The target is an Rrf2 family transcriptional regulator from candidate division WOR_3 bacterium SM23_60, possibly a single domain of it. The site is mostly helical, with a few loop residues, and mixes nonpolar and charged side chains.

Target sequence: MKLMTRSRYAIRALLELAKQPPGEVLSLSIIAKRQRIKPNYLEQILFRLRQANLIKGKKGPGGGFFLARDPKKIRLKDIFDSVGETTAPLQCLLGKADKYCARVTPCPMQECWHELKSELDLFFSKHTLNDMCSRKTTLKKE

Starting nanobody (VHH): QVQLQESGGGLVQAGGSLRLSCAASGSVTIILAYGWYRQAPGKQREFVAISVLKTTGYAGSVKGRFTISRDNAKNTVYLQMNSLEPEDTAVYYCNVLDLLGSYWGQGTQVTVSA

Modelled complex:
């Protein structure tokens, strides 16, 4: 089970911006390189994040992007909404069988689907980008 | 960069109990779910139990005998296995579903003798 692709890439881009001192920017090319996201795909994600007022752009030489809000005020739900993945961020909630779950029919979570969806929705509304920042290890890669 | 440490496997007689543990460490962000899977020799890996937030689910063959639980403060999941049968003999794998990735343990052997 995992988040859908747009949501994962949006979170990864926002975490890169959250590492910067306040007011300092990162360019699209640096974010794309660090996160190994195709620049054209990342550009679409950043456009949506900007439309949702989660990031801002700075024009001109040395320009780039920075967070529009404190990471403590960016809910995970806000991120999912910005990239159009509000209703079903997890593949298993769409009824897609995991390879290893194919031997369990019906899926054991199916009976609790509405309760599980409600729990996930509440969880994503309470948790923020900041909740993901504090666990990062700063190690230089070659 | 998440490391999983599984423990608690071993040899037990039919009707006995074992408790498996799996602890996650390293670059964990937010763990949504824990899962237990098993693979007997010559068989495909199969689902045993899952915990997603407060909700749990079990394979029919273990329901009522096995209990999944979690300690979020320790990033650890447990599988209490009661009334063990020889058919429960397998390598048991822990799966941890972090928001940004899915991770598997190396497996621990459980052997139930008649």
């Amino acid at each position: 089970m995992k988040l859908m692709t747009r949501s994962r890439y949006a979170i990864r881009a926002l975490l890169e911006l959250a590492k910067q001192p306040p007011g300092e920017v990162l360019s699209l090319s640096i974010i794309a390189k660090r996160q190994r996201i195709k620049p054209n795909y990342l550009e679409q994600i950043l456009f949506r994040l900007r439309q949702a007022n989660l990031i801002k752009g700075k024009k001109g030489p040395g320009g780039g992007f920075f967070l529009a809000r404190d990471p403590k005020k960016i809910r995970l739900k806000d991120i999912f909404d910005s990239v159009g993945e509000t209703t079903a961020p997890l593949q298993c909630l769409l009824g897609k069988a995991d390879k290893y779950c194919a031997r369990v029919t019906p899926c054991p979570m199916q009976e609790c689907w509405h309760e599980l969806k409600s729990e996930l929705d509440l969880f994503f509304s309470k948790h923020t980008l900041n909740d993901m920042c504090s666990r990062k290890t700063t190690l230089k890669k070659e | 960069q998440v490391q999983l440490q599984e423990s608690g496997g071993g040899l037990v007689q039919a009707g006995g109990s074992l408790r498996l543990s799996c602890a996650a460490s390293g670059s964990v962000t937010i763990i949504l779910a824990y899962g237990w899977y098993r693979q007997a020799p010559g068989k495909q890996r199969e689902f045993v139990a899952i915990s997603v937030l407060k909700t749990t689910g079990y394979a029919g063959s273990v329901k009522g005998r096995f209990t999944i639980s979690r300690d979020n403060a320790k990033n650890t999941v447990y599988l209490q296995m009661n009334s063990l049968e020889p058919e429960d003999t397998a390598v048991y794998y822990c799966n941890v579903l972090d928001l940004l990735g899915s991770y598997w343990g190396q497996g621990t052997q459980v052997t139930v003798s008649a």

All structures and binding outcomes here are computed predictions, not measurements. Numbering runs sequentially along each chain, without an antibody scheme. Each candidate adds mutations to the template, the best nanobody so far.

## Candidate 1

Would p.Leu32Val/p.Thr55Arg/p.Leu99Val be worth keeping?

Result: Yes, predicted binding improves, and this becomes the template. In CDR2, Thr55 hydrogen-bonds to target Glu119, whereas the longer, positive Arg55 forms salt bridges with both Glu115 and Glu119. The smaller valines give up contacts, binder position 32 with target Phe123 and position 99 with target Phe124. Charge pairing plausibly helps, but the pose shifts and no mutation is tested alone.

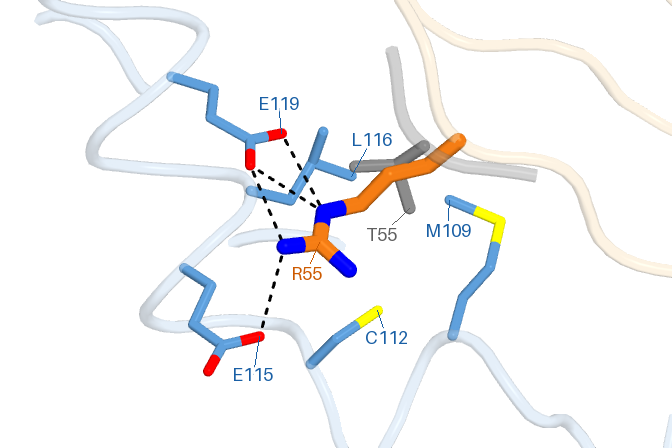
The p.Thr55Arg mutation, old side chain gray and new orange, with target residues including Glu115 and Glu119 in blue. Dashes in these pictures mark polar contacts in a single prediction; the discussion ignores those that don't recur across predictions.

## Candidate 2

What's the binding verdict on p.Gly35Phe/p.Gly57Leu/p.Leu100Phe?

Result: Unfavorable, with much weaker predicted binding. Replacing the glycines lets binder Phe35 rest against target Met1, and binder Leu57 against target Pro108 and Met109. In CDR3, Phe100 keeps leucine's partners and adds target Arg8. However, the nanobody moves and other contacts disappear, suggesting that some of the added bulk fits poorly.

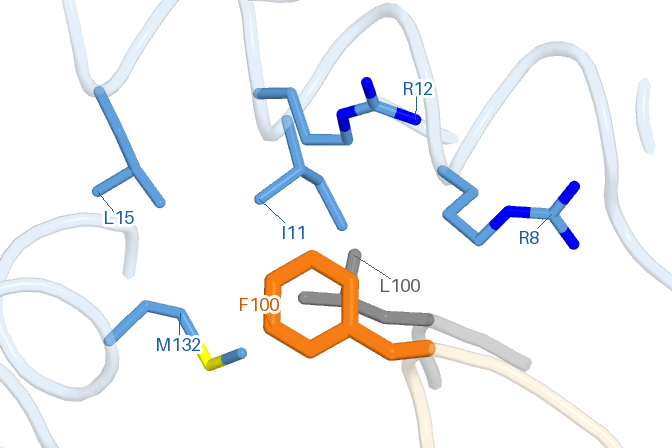
The p.Leu100Phe mutation with target Arg8, Ile11 and Met132.

## Candidate 3

Does p.Tyr58Leu/p.Leu97Tyr/p.Val99Met raise, lower or preserve binding?

Result: It lowers predicted binding sharply. In a shifted pose, binder Met99 reaches target Leu76, Phe80 and Phe124, while binder Tyr97 exchanges target Lys2 and Leu90 for Leu3. Binder position 58 remains peripheral. Binder Ser102 loses its hydrogen bond to target Met1, but the contacts do not readily explain so large a drop.

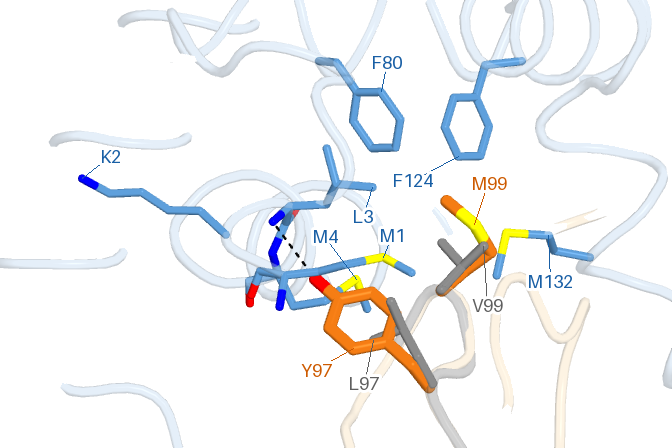
The p.Val99Met/p.Leu97Tyr mutations with target Met1, Leu3, Phe80, Phe124 and Met132.

## Candidate 4

Is p.Gly35Ala/p.Leu97Phe/p.Ser102Tyr an upgrade or a downgrade?

Result: A predicted upgrade, and the new template. The pose changes, with CDR3's Phe97 settling against target Met4, Cys92 and Leu93, nonpolar partners suited to its ring. Binder position 102 trades its bond to target Met1 for packing against Lys96, and the CDR3 backbone gains hydrogen bonds to target Arg8. Binder Ala35 makes no lasting contact. The gain may reflect this reseating of the whole loop.

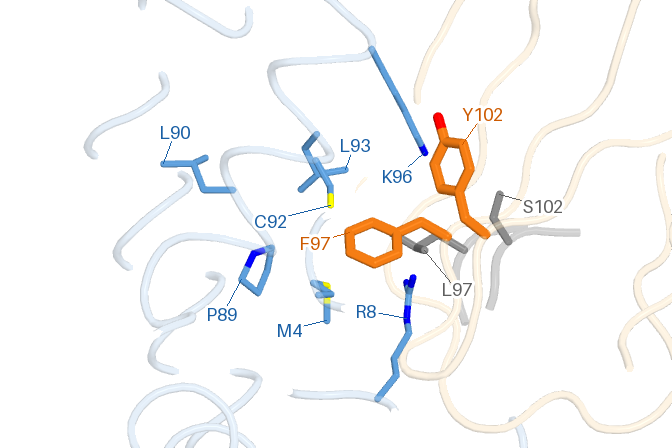
The p.Leu97Phe/p.Ser102Tyr mutations with target Met4, Cys92, Leu93 and Lys96.

## Candidate 5

If p.Ala35Gly/p.Gly57Leu/p.Leu100Met were adopted, would it be worth keeping?

Result: Yes, modelled binding improves, and all three mutations enter the template. Binder Leu57 covers target Pro108, Met109 and Cys112, where glycine offers almost nothing. The binder's flexible Met100 adds target Arg12 to Arg8, Ile11 and Met132, while Gly35 stays out of steady contact. Framework Arg45 now meets target Tyr100, and framework Phe47 bonds to that tyrosine backbone to backbone. These gains apparently outweigh losses that include the salt bridge to target Glu115.

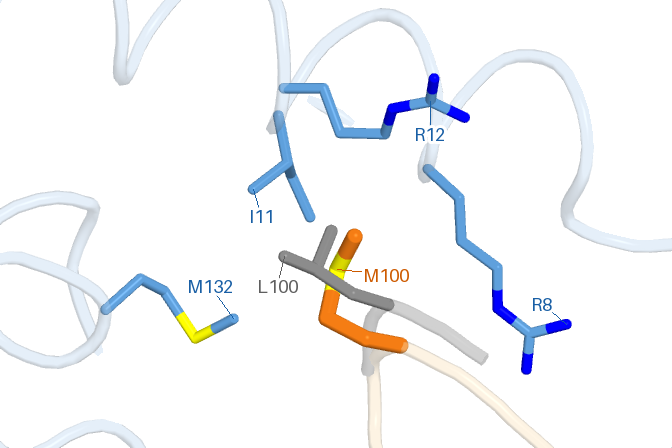
The p.Leu100Met mutation with target Arg8, Ile11, Arg12 and Met132.

## Candidate 6

What's the verdict on p.Ser27Gln/p.Leu57Tyr/p.Tyr102Glu?

Result: Indifferent, with no real predicted change, so the template stays. Binder Glu102 replaces packing against target Lys96 with a salt bridge. Binder Tyr57 keeps target Pro108 and Met109 but loses Cys112, and binder Gln27 finds no stable partner. Gains and losses may cancel.

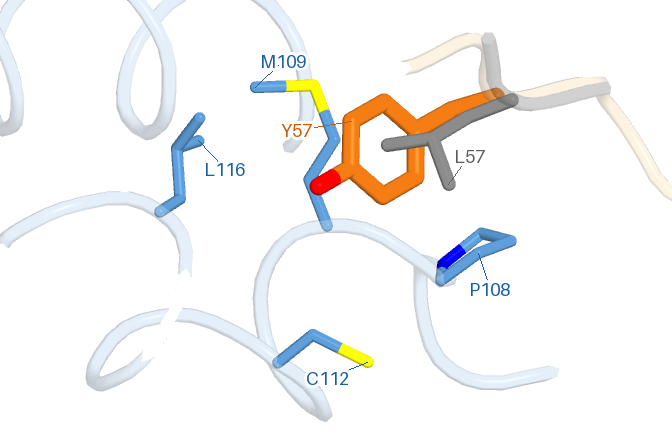
The p.Leu57Tyr mutation with target Pro108, Met109 and Cys112.

## Candidate 7

Does p.Val52Pro/p.Arg55Ser/p.Phe97His raise, lower or preserve binding?

Result: It greatly lowers computed binding. Binder Pro52 still touches target Leu116, but binder Ser55 offers target Glu119 only a hydrogen bond in place of a salt bridge. The binder's more polar His97 loses target Met4 and Pro89 while gaining Leu90. The pose shifts and framework contacts with target Tyr100 break, so several losses could contribute.

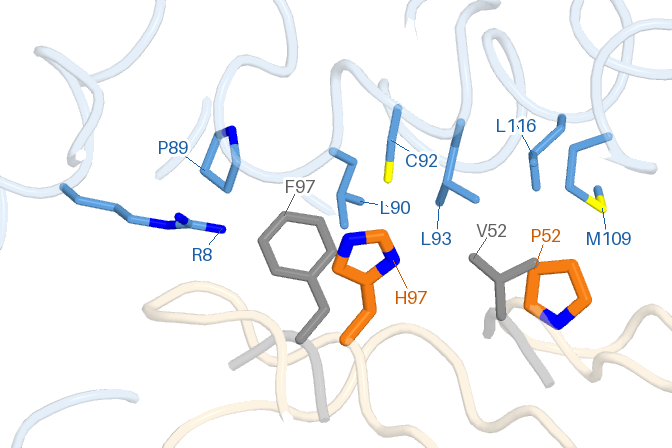
The p.Phe97His/p.Val52Pro mutations with target Pro89, Cys92, Leu93 and Leu116.

## Candidate 8

Is p.Gly26Asp/p.Val28Gly/p.Ile50Thr an upgrade or a downgrade?

Result: A large predicted downgrade. CDR1 positions 26 and 28 make little contact before or after. In CDR2, Ile50 lies against target Met109, which the smaller, polar threonine only grazes. The nanobody shifts, shedding contacts with target Tyr100 and Met132. Lost nonpolar packing or a looser CDR1 could be responsible.

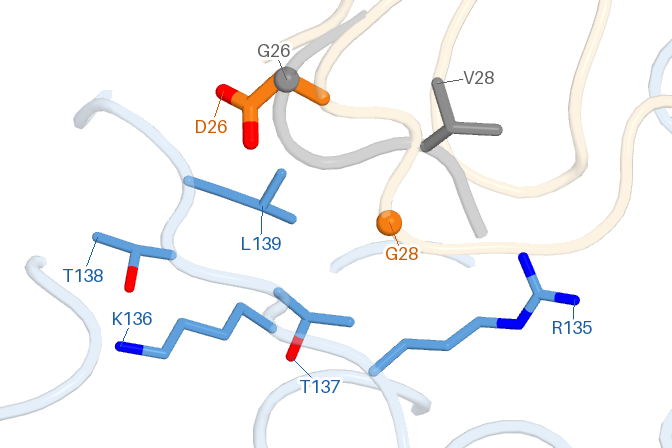
The p.Val28Gly/p.Gly26Asp mutations with target Arg135 through Leu139.

## Candidate 9

Would p.Ile30Leu/p.Val52Ser/p.Leu53Tyr be worth adopting?

Result: No, predicted binding declines. Binder Leu30, branched differently from isoleucine, loses target Met132. Binder Ser52 leaves target Leu116 to hydrogen-bond with Glu119, and binder Tyr53 gives up target Glu119 and Leu120 for Leu122 and a bond to Lys126. The new hydrogen bonds seem not to repay the lost packing, which extends to target Tyr100.

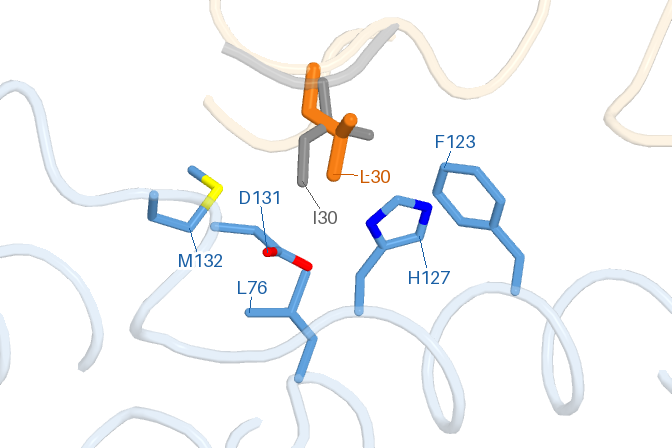
The p.Ile30Leu mutation with target Phe123, His127 and Met132.

## Candidate 10

What's the binding verdict on p.Ser27Arg/p.Ile30Arg/p.Val52Ala?

Result: Unfavorable, with far weaker binding expected. The nanobody cannot be placed reliably, so its new contacts are unknown. The template's Ile30 sits against target Phe123, His127 and Met132, a largely nonpolar patch where arginine's charge may be costly. Binder Ala52 would offer target Leu116 less surface, while binder position 27 starts at the interface's edge.

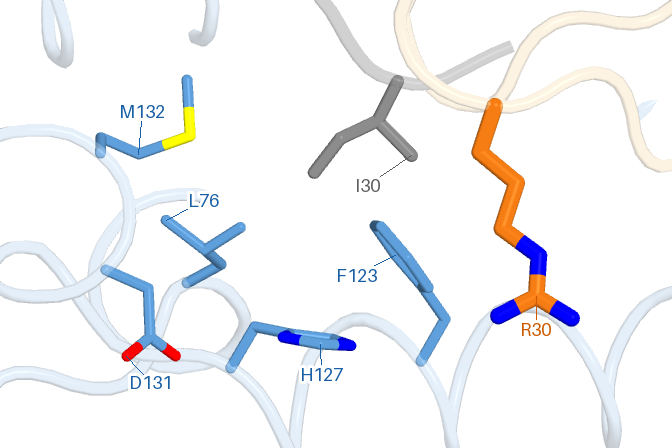
The p.Ile30Arg mutation with target Phe123, His127 and Met132.

## Candidate 11

Does p.Phe97Asn/p.Met100Leu/p.Tyr102Glu raise, lower or preserve binding?

Result: It lowers modelled binding steeply. Binder Asn97 hydrogen-bonds to target Arg8 but retains only Leu93 of the ring's partners. Binder Leu100 swaps target Arg8 and Arg12 for Leu15, and in this shifted pose binder Glu102 misses target Lys96. Since that glutamate is tolerated in candidate 6 and the leucine occurs in earlier templates, losing the ring is the likeliest cause, though unproven.

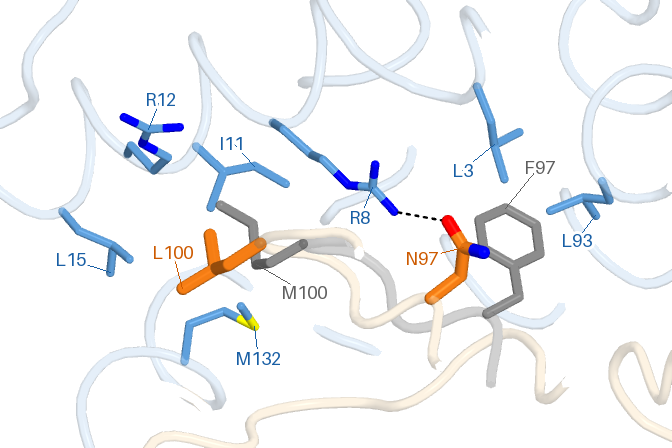
The p.Met100Leu/p.Phe97Asn mutations with target Arg8, Ile11, Leu15 and Leu93.

## Candidate 12

Is p.Ser27Val/p.Arg55Lys/p.Tyr102Ser an upgrade or a downgrade?

Result: A major downgrade in predicted binding. Binder Lys55 stays positive but pairs with target Glu115, leaving Glu119 and Leu116. Binder Ser102 hydrogen-bonds to target Lys96 instead of packing there, and binder Val27 merely brushes target Arg135. Framework contacts with target Tyr100 also break. Conserving charge may not conserve the geometry this site favors.

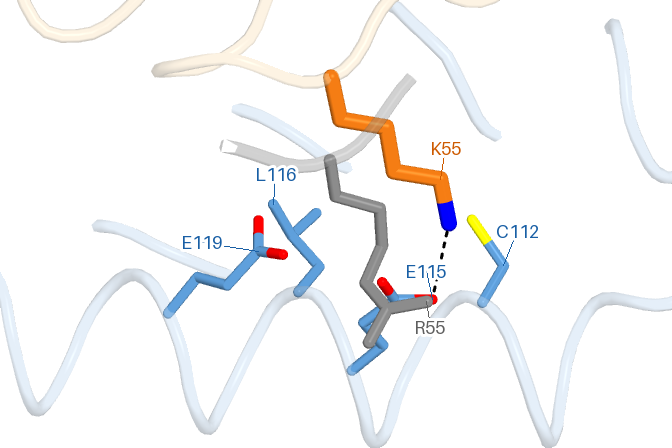
The p.Arg55Lys mutation with target Glu115, Leu116 and Glu119.

## Candidate 13

Would p.Thr29Ser/p.Ile30Phe/p.Tyr102Gln be worth keeping?

Result: No, computed binding falls heavily. In CDR1, Ser29 keeps target Met132 and gains a backbone bond to Arg135, while the binder's larger Phe30 adds target Leu76 and Asp131. Binder Gln102 leaves target Lys96 for the backbone of Cys92. The nanobody repositions and loses framework contacts with target Tyr100, so local gains may come at the expense of overall fit.

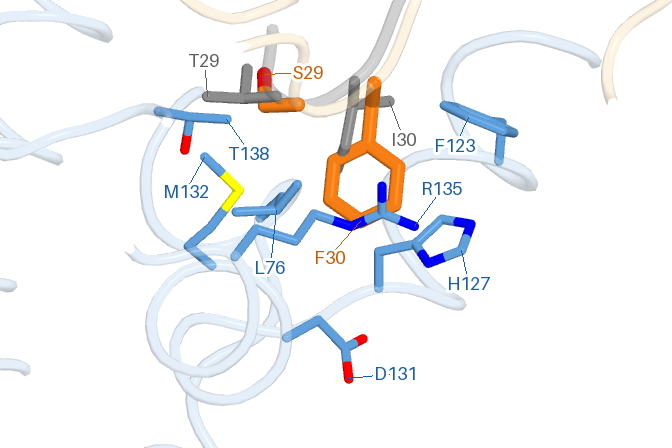
The p.Ile30Phe/p.Thr29Ser mutations with target Leu76, Phe123, Met132 and Arg135.

## Candidate 14

What's the verdict on p.Gly26Arg/p.Met100Phe/p.Gly101Pro?

Result: Unfavorable, with much weaker predicted binding. No dependable structure emerges to explain it. In the template, Gly26 has no steady partner, Gly101 skims target Arg8, and binder Met100 lies against target Arg8, Ile11, Arg12 and Met132. A rigid ring followed by a backbone-restricting proline might distort CDR3.

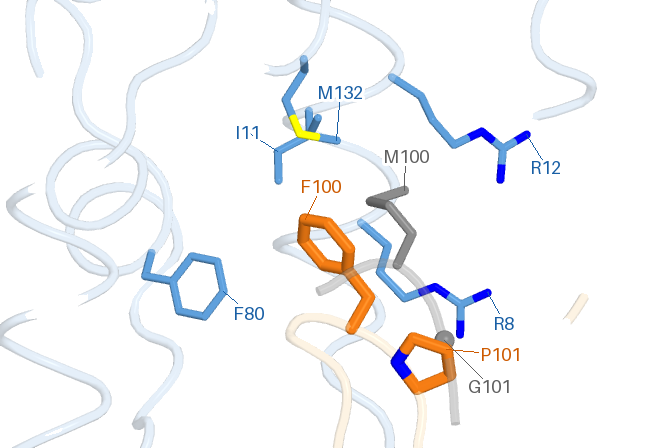
The p.Met100Phe/p.Gly101Pro mutations with target Arg8, Ile11, Arg12 and Met132.

## Candidate 15

Does p.Arg55Thr/p.Phe97Asn/p.Met100Leu raise, lower or preserve binding?

Result: It lowers predicted binding severely. Binder Thr55 hydrogen-bonds to target Glu119 without pairing charges. Binder Asn97 leaves the ring's nonpolar patch for the backbone of target Met1 and Leu3, and binder Leu100 touches only target Ile11 and Leu15. The pose shifts and contacts with target Tyr100 are lost. Hydrogen bonds again appear a poor exchange.

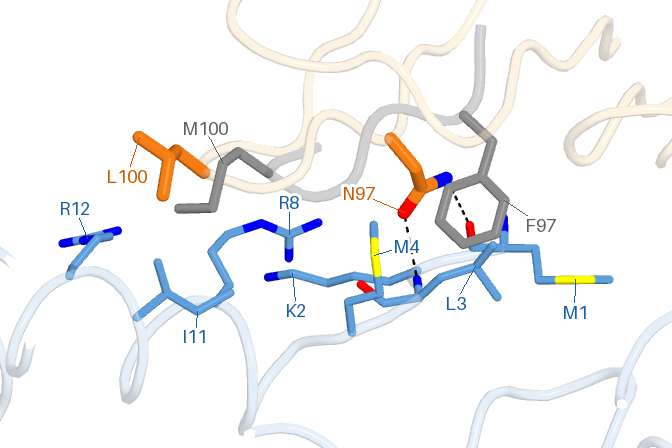
The p.Phe97Asn/p.Met100Leu mutations with target Met1, Leu3 and Ile11.

## What the predictions favor

The best design is candidate 5, predicted to bind far better than the start. It carries p.Leu32Val/p.Thr55Arg/p.Gly57Leu/p.Leu97Phe/p.Leu99Val/p.Leu100Met/p.Ser102Tyr.

Final sequence: QVQLQESGGGLVQAGGSLRLSCAASGSVTIIVAYGWYRQAPGKQREFVAISVLKRTLYAGSVKGRFTISRDNAKNTVYLQMNSLEPEDTAVYYCNVFDVMGYYWGQGTQVTVSA

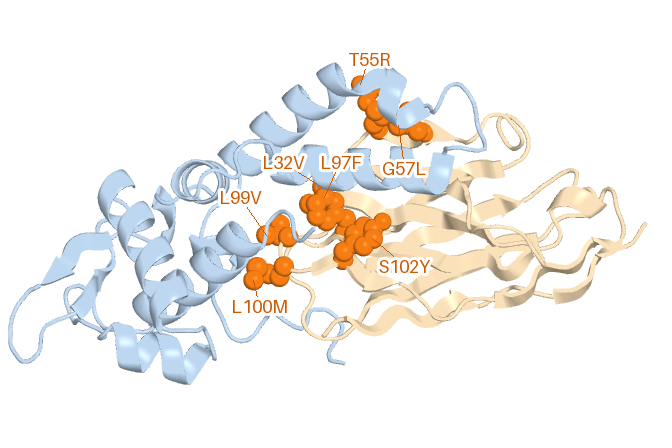
The final complex, target pale blue and binder pale orange, with side chains that differ from the start as orange spheres.

The predictions favor broad nonpolar packing supported by a salt bridge, although the mutations come in groups and each position's role is inferred. In CDR1, Ile30 suits target Phe123, His127 and Met132. In CDR2, aliphatic side chains at 50, 52, 53 and 57 cover target Met109, Leu116 and Leu120, while arginine at 55 pairs with target Glu119.

In CDR3, they favor phenylalanine at 97 against target Cys92 and Leu93, compact valine at 99 against target Met132, and flexible methionine at 100 beside target Arg8, Ile11 and Arg12. Tyrosine at 102 meets target Lys96, and glutamate can be tolerated there.

They disfavor combinations that put polar residues at binder positions 30, 50, 52 or 97, put phenylalanine at 30 or 100, or replace Arg55. Extra contacts do not rescue any candidate that pulls framework Tyr37, Arg45 or Phe47 from target Tyr100, so the predictions favor keeping that framework patch seated.